The target is beta-glucanase from Bacillus subtilis.

Target sequence: QTGGSFFDPFNGYNSGFWQKADGYSNGNMFNCTWRANNVSMTSLGEMRLALTSPAYNKFDCGENRSVQTYGYGLYEVRMKPAKNTGIVSSFFTYTGPTDGTPWDEIDIEFLGKDTTKVQFNYYTNGAGNHEKIVDLGFDAANAYHTYAFDWQPNSIKWYVDGQLKHTATNQIPTTPGKIMMNLWNGTGVDEWLGSYNGVNPLYAHYDWVRYTKK

Starting nanobody, numbered sequentially rather than by an antibody scheme: ELQLVESGGGLVQAGGSLTVSCAASGFTNGIMEVGWSRQAPGKERELVAMIDNGGRTVYADTVEGRFTISRDNAKNTLYLQMNSLKPEDTAMYYCVAFAFDVVGGRPYRSAYWGQGTQVTVSG

Predicted starting complex, target first:
Amino acid sequence: QTGGSFFDPFNGYNSGFWQKADGYSNGNMFNCTWRANNVSMTSLGEMRLALTSPAYNKFDCGENRSVQTYGYGLYEVRMKPAKNTGIVSSFFTYTGPTDGTPWDEIDIEFLGKDTTKVQFNYYTNGAGNHEKIVDLGFDAANAYHTYAFDWQPNSIKWYVDGQLKHTATNQIPTTPGKIMMNLWNGTGVDEWLGSYNGVNPLYAHYDWVRYTKK
Amino acid sequence: ELQLVESGGGLVQAGGSLTVSCAASGFTNGIMEVGWSRQAPGKERELVAMIDNGGRTVYADTVEGRFTISRDNAKNTLYLQMNSLKPEDTAMYYCVAFAFDVVGGRPYRSAYWGQGTQVTVSG
């Protein structure tokens, strides 16, 4: 049903475990088309998401998602977000109407305009507005760090390099979701992300992902 | 504002087929997922079928294999082809769309519902 504990060091792409978005856009604020080619493995054993431009004012981006859904437990990622105004690098869980469920989501989002901070958020049955921006004390784009959330029935706790940074206890999601990572540029959301300036290619790098089932 | 208008409901004999449609108008470019829900008298509303921008579909177990969802993006129209209809398929069928809106520079996800179209399966 839901997936068990795992560790993926990204020493190769496991297509039985992950799937790449390809050939569509989420629309609205997502100002790019997901492309399978924008999800790749590097010779250093990393998953790399790319934001690229195939033509003037047209952008391609990357999204990777698990095949299985995952429930309560500890979600960990070692990653380096992309740094640039107007973009997001992410690690999150998602489920929604196209999965046959209410919209439940738990987020770690790096707003590329200021990678010395991270945004945590979550949605329960479509209700959001739980954003928390945390100062990291370092620039996330300069080196790998480990980011996590521990999802339990009555709380979500977010950690950076093993240090607790934020706890939520209200309206906690209950629906297992897919593990997802994406890199994208925004439009119409300049107050949140800053204005995307067309700089490409941009890369977010993921060293490993670990899930520990509750 | 995004508006959804269903059509194509009606009376059909058991074993028959019917296509219901949902026309979207207004601000349609933000739609992420769109689909059909139904509510039979005295029952809770249930998901029937959904389709996302990548063409990924999901169906309720009770209709899988018999119903097919599709969309025509050029016409902003969603279809549900219903085959091998059973009396238990009798319900008000609602179109629903989920879209990201931006208010005050912040994203929201909103659900938009049509008024519904009645499908009645006799026999």
């Amino acid at each position: 049903q839901t997936g068990g504990s795992f560790f993926d060091p990204f020493n190769g792409y496991n297509s039985g475990f992950w799937q790449k978005a390809d050939g569509y856009s989420n629309g609205n604020m997502f100002n790019c088309t997901w492309r399978a080619n924008n999800v790749s493995m590097t010779s250093l054993g990393e998953m790399r998401l790319a934001l690229t431009s195939p033509a003037y004012n047209k952008f391609d981006c990357g999204e990777n998602r698990s095949v299985q859904t995952y429930g309560y437990g500890l979600y960990e990622v070692r990653m380096k977000p992309a740094k640039n105004t107007g973009i997001v690098s992410s690690f999150f869980t998602y489920t929604g109407p196209t999965d046959g469920t209410p919209w439940d989501e738990i987020d770690i989002e790096f707003l590329g305009k200021d990678t010395t901070k991270v945004q945590f958020n979550y949605y329960t049955n479509g209700a959001g507005n739980h954003e928390k921006i945390v100062d990291l004390g370092f620039d996330a784009a300069n080196a790998y760090h480990t980011y996590a959330f521990d999802w339990q029935p009555n709380s979500i706790k977010w950690y950076v390099d093993g240090q607790l940074k934020h706890t939520a206890t209200n309206q906690i999601p209950t629906t297992p979701g897919k593990i997802m990572m994406n890199l994208w540029n925004g439009t119409g959301v300049d107050e949140w992300l800053g204005s995307y300036n067309g700089v490409n290619p941009l890369y977010a790098h993921y060293d490993w992902v670990r899930y520990t089932k509750k | 504002e995004l508006q959804l208008v269903e059509s194509g409901g009606g009376l059909v004999q058991a074993g028959g087929s019917l296509t219901v449609s949902c026309a979207a108008s207004g601000f349609t470019n933000g739609i992420m997922e769109v689909g059909w829900s139904r509510q039979a008298p005295g029952k809770e509303r249930e998901l029937v079928a959904m389709i996302d921008n990548g063409g990924r579909t999901v169906y309720a177990d009770t209709v899988e294999g018999r119903f097919t969802i599709s969309r025509d993006n050029a016409k902003n129209t969603l279809y549900l082809q219903m085959n091998s209809l059973k009396p238990e398929d009798t319900a008000m069928y609602y179109c629903v769309a989920f879209a990201f809106d931006v208010v005050g520079g912040r994203p929201y996800r909103s659900a938009y519902w049509g008024q519904g179209t009645q499908v009645t399966v006799s026999g």

Every structure and effect described here comes from computational prediction rather than measurement.

The first variant carried M32L in CDR1 and G54W in CDR2. The predicted verdict was neutral, with variant and start equally poor. Neither could be placed reliably on the target, so there were no trustworthy contacts to compare. Exchanging one hydrophobic side chain and adding a large aromatic one was not enough, and the start remained the best design so far.

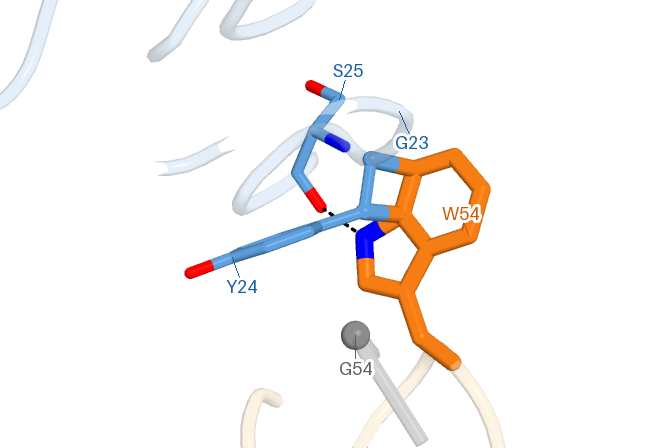
G54W near target G23, Y24 and S25, with the old side chain in gray, the new one in orange and target residues in blue. In every panel, a dashed line is a polar contact in that particular model; some don't hold up in repeat predictions, and the text doesn't count them.

Relative to the start, G54A in CDR2 with P107R in CDR3 did not alter the predicted association. With an extra methyl group in one loop and a positive charge in the other, the binder still had no settled position. Neither edit was kept.

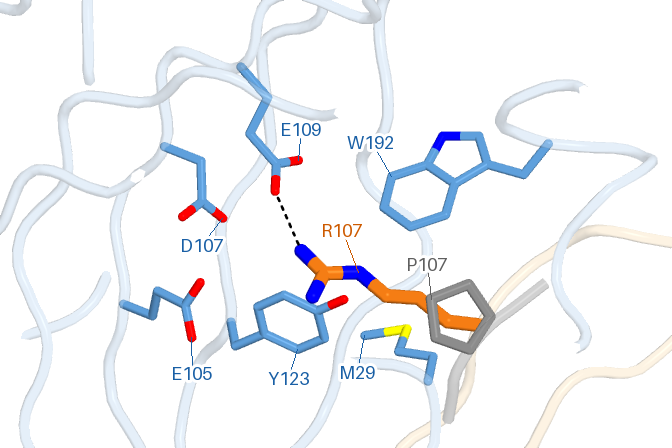
P107R with target M29, E105, D107, E109, Y123 and W192.

Under G30S in CDR1 and R109G in CDR3, predicted affinity went up, and a well-defined complex emerged. Binder S30 rested against target N28, while G109 grazed target W103 and G126. Removing the long arginine may have let CDR3 settle onto the surface, although the serine could also have contributed. Both edits were carried forward.

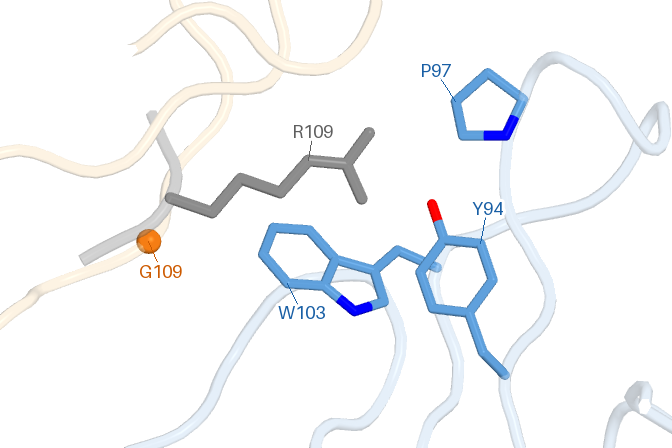
R109G near target Y94, P97 and W103.

The F100S variant was predicted to bind far worse. In CDR3, F100 had lain against target M29 and W103, and with serine there the binder's placement became uncertain. A small polar side chain presumably could not cover a methionine and a tryptophan as the phenyl ring had. F100 stayed.

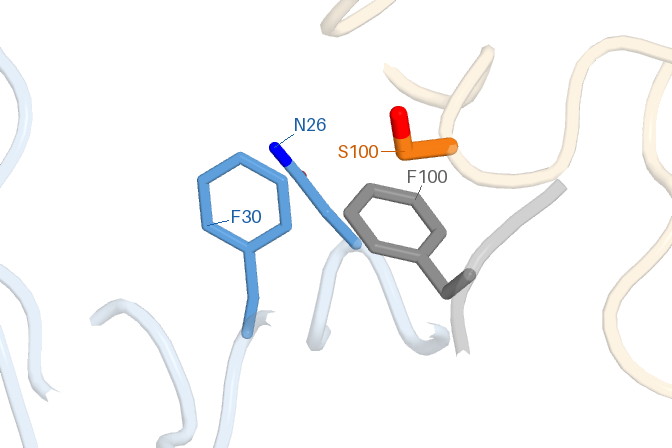
F100S near target N26 and F30, with the old binder laid onto the new pose.

N29S with F100Y was unfavorable for predicted binding and was dropped. Binder N29, in CDR1, had leaned on target N28 and shared a backbone-to-backbone hydrogen bond with it, while F100 had covered target M29 and W103. The variant gave no dependable structure, so the contacts could not show whether the shorter residue or the added ring hydroxyl was responsible.

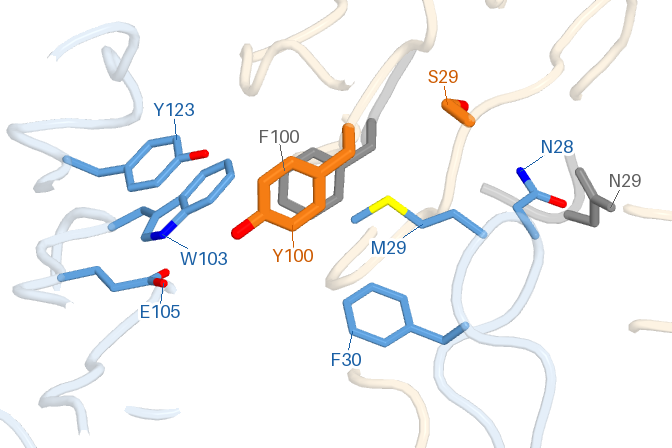
N29S and F100Y with target N28, M29, F30 and W103.

Next came M32F in CDR1 and S110G in CDR3. The verdict was a predicted gain, and both were kept. M32 had only brushed target N26, whereas F32 packed against target Y94 and W103, plausible partners for an aromatic ring. Binder position 110 kept its light contact with target W103 and added one with G126.

Elsewhere, target E191 gained a backbone-to-backbone hydrogen bond with binder G105 and a salt bridge with R106, while binder Y108 lost its packing against target N129. The new ring, a more pliable CDR3, or both could explain the gain.

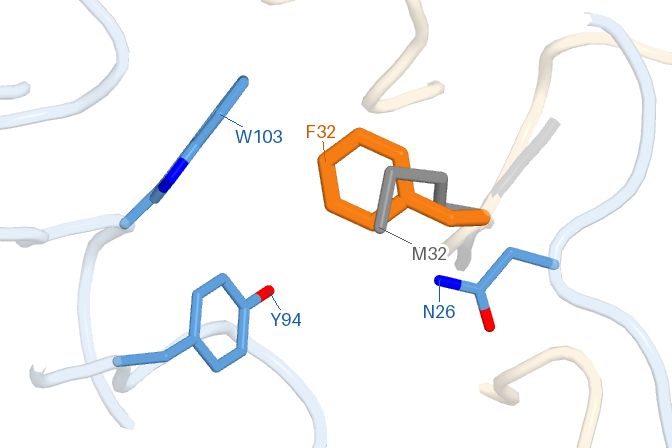
M32F among target N26, Y94 and W103.

Relative to the best design so far, I51L with G104H greatly weakened the modelled association. I51 in CDR2 had made only glancing contact with target T98, as had G104 in CDR3 with target E191, yet the variant lost any reliable placement. Such faint contacts did not explain the loss, though the loop may have needed glycine's backbone freedom. Both edits were discarded.

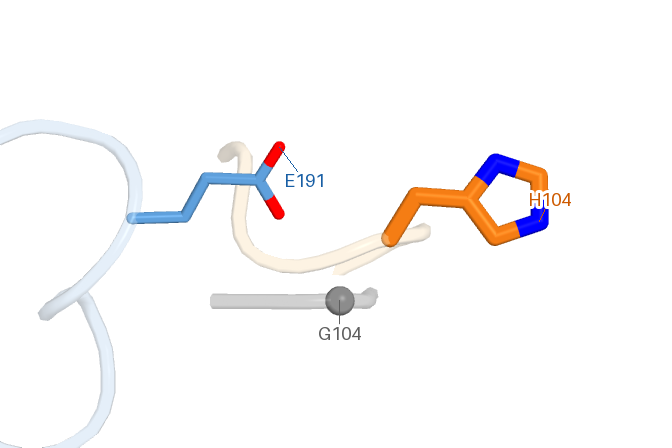
G104H beside target E191.

Under I51N and G54F, both in CDR2, predicted affinity fell sharply. The original residues had just skimmed target T98 and Y24, respectively, and the new complex was too uncertain to read. Isoleucine at this position usually faces a nanobody's core, so asparagine may have unsettled the loop, or the phenylalanine may have lacked room. Neither edit was retained.

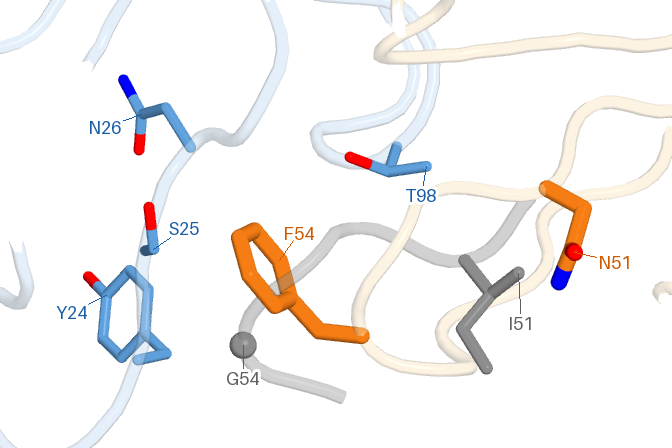
I51N and G54F with target Y24, S25, N26 and T98.

The variant with N53L and V58N in CDR2 was expected to bind worse and was set aside. Binder N53 had hydrogen-bonded to the backbone of target N26. Leucine lay against target Y24 and N26, but its side chain could not make that bond. Binder position 58 stayed against target T98.

Binder T28 and S30 picked up hydrogen bonds to the target's N26 to N28 stretch, but N29 lost its backbone bond to target N28, and R106 its salt bridge to target E191. The new bonds apparently did not repay the losses.

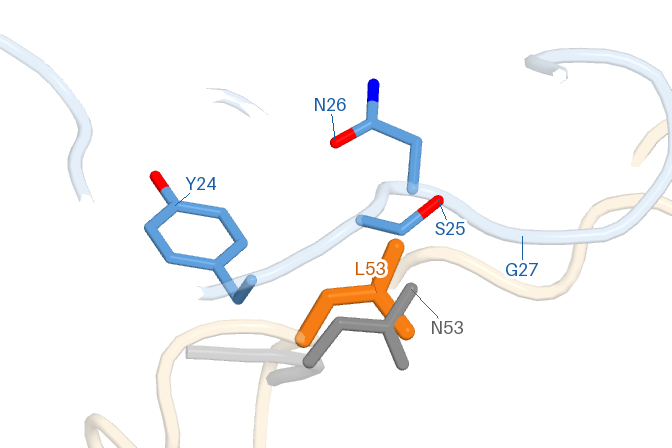
N53L alongside target Y24, S25, N26 and G27.

F98L with A111I, both in CDR3, was strongly favorable for predicted binding. L98 sat against target P97 and W103, just as phenylalanine had. A111 had lacked a steady partner, while I111 reached target G126. Leucine may have fitted the hydrophobic patch more comfortably, and isoleucine added contact, but their contributions could not be separated. This became the best design so far.

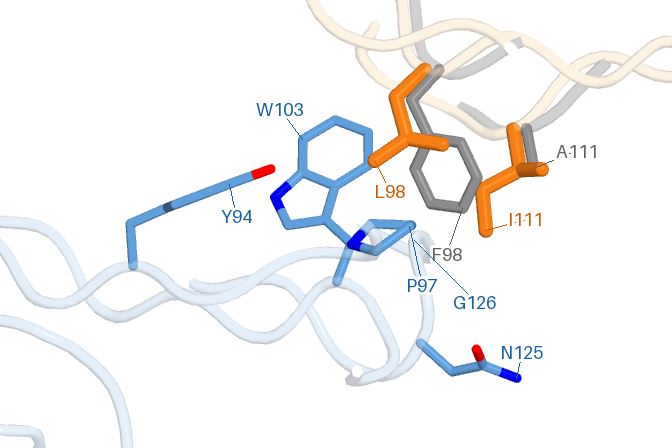
F98L and A111I with target Y94, P97, W103, N125 and G126.

F100Y was then tried alone, and the computed verdict was neutral. Tyrosine covered the same target residues as phenylalanine, now M29, F30 and W103, and binder N29 gained a hydrogen bond to target N28. Either ring seemed to serve. That cast suspicion on N29S in the earlier pair, although the surrounding design had since changed. F100 was retained.

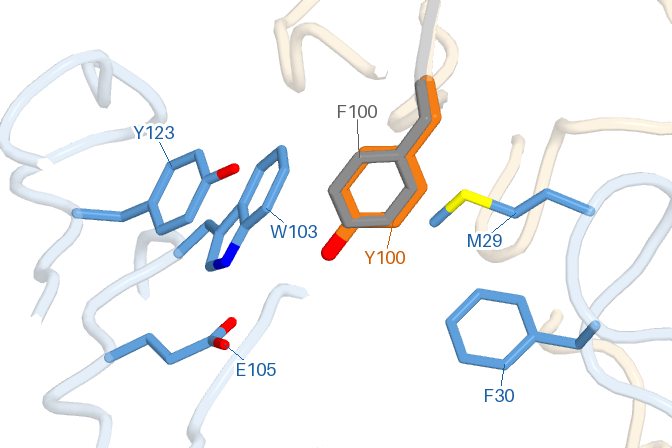
F100Y among target M29, F30, W103, E105 and Y123.

Compared with the best design so far, N53G with G109R weakened the predicted association. Binder G109 had lightly touched target W103, Y123 and G126. Arginine pressed against W103 and Y123, hydrogen-bonded to Y123 and formed salt bridges with target E105 and E109.

However, binder G53 gave up the asparagine's hydrogen bonds to the backbone of target S25 and N26. Binder F100 and I111 also lost their packing against target W103 and G126, respectively, and CDR1 rearranged its bonds to target N28. The arginine may have displaced its neighbors, or losing the asparagine may have outweighed the salt bridges. Both edits were dropped.

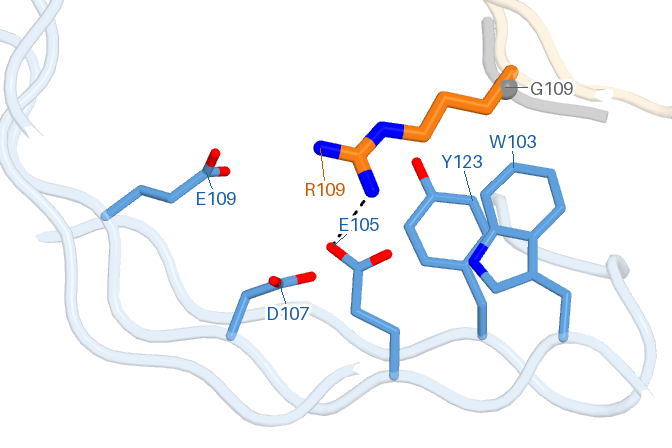
G109R with target W103, E105, D107, E109 and Y123.

Under I111T, modelled affinity rose, and the edit was kept. Isoleucine had packed against target G126, whereas threonine only grazed it, so added contact was not the explanation. Threonine is also beta-branched, but smaller and polar, which perhaps suited a partly exposed spot. This also hinted that isoleucine's packing had not been the main source of the earlier large gain.

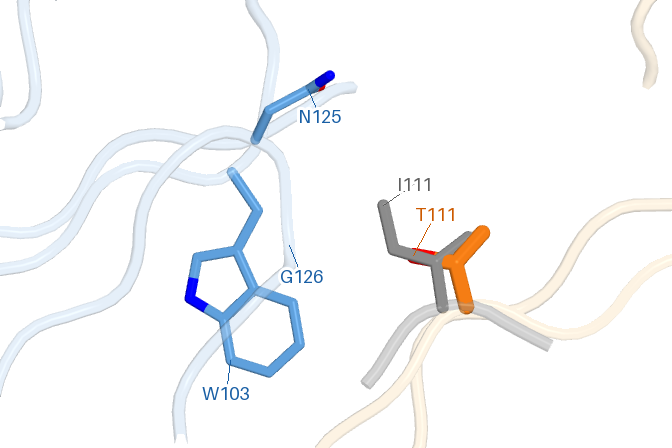
I111T near target W103, N125 and G126.

The variant with P107F and G109L in CDR3 was predicted to bind far worse and was rejected. Binder P107 had nestled among target M29, V189 and W192, with G109 close to target W103, Y123 and G126. No credible arrangement remained afterward. Both edits added bulk and one removed proline's backbone constraint, so crowding or a changed loop shape was plausible.

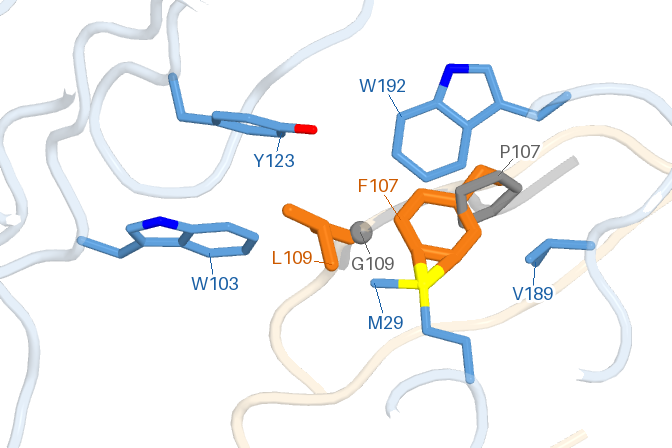
P107F and G109L with target M29, W103, Y123, V189 and W192.

D52T in CDR2 with Y108Q in CDR3 was strongly unfavorable for predicted binding. The edited residues' own contacts did not explain this, since position 52 still rested on target T98 and position 108 still brushed target N129. Elsewhere, binder N29 and E33 lost packing against target N28 and G96, respectively, while S30 gained a hydrogen bond to target N28, and M50 and R56 gained contacts with target T98. This suggested a broader shift in fit, and neither edit was kept.

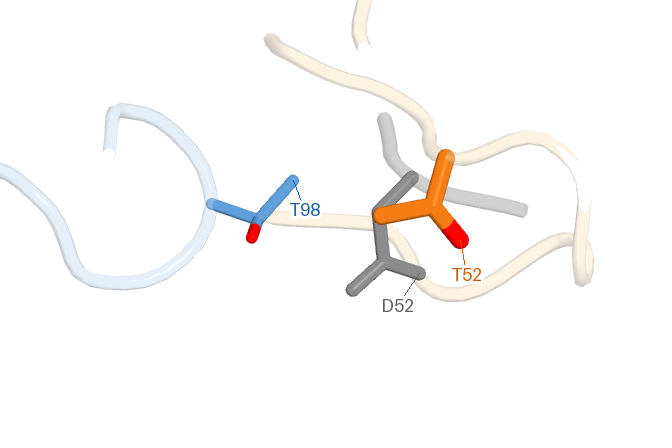
D52T beside target T98.

The best design overall was the I111T variant, predicted to bind far better than the start. It differed from the start by G30S, M32F, F98L, R109G, S110G and A111T.

Final sequence: ELQLVESGGGLVQAGGSLTVSCAASGFTNSIFEVGWSRQAPGKERELVAMIDNGGRTVYADTVEGRFTISRDNAKNTLYLQMNSLKPEDTAMYYCVALAFDVVGGRPYGGTYWGQGTQVTVSG

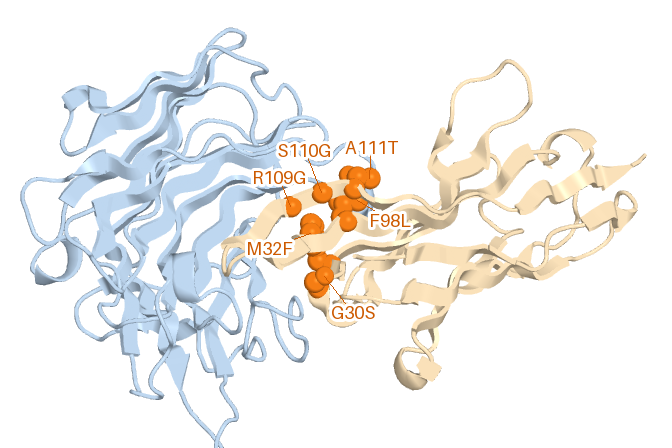
The whole final complex, with the target in pale blue, the binder in pale orange and side chains that differ from the start as orange spheres.

Taken together, the predictions favored hydrophobic cover around target W103, supplied by binder F32, L98 and F100, which also reached target Y94, P97, M29 and F30. The evidence was clearest at binder position 100, where phenylalanine or tyrosine served and serine did not. Nearby, the favored CDR3 had proline at 107 against target M29, V189 and W192, glycines at 104, 109 and 110, and threonine rather than isoleucine at 111.

Polar contacts surrounded that center. Binder N29 bonded to the backbone of target N28, with S30 alongside, and N53 to the backbone of target S25 and N26. Binder E33 hydrogen-bonded to target Y94 and T98, and G105 to the backbone of target E191 and W192, while R56 and R106 formed salt bridges with target D99 and E191, respectively. These last four binder residues were never varied.

Mostly on the evidence of paired edits, the predictions disfavored bulk at binder positions 104, 107 and 109, loss of the asparagines at 29 and 53, and changes to I51 or to D52 and Y108 together. They favored a compact CDR3 that preserved the hydrophobic packing, even over a variant offering extra salt bridges.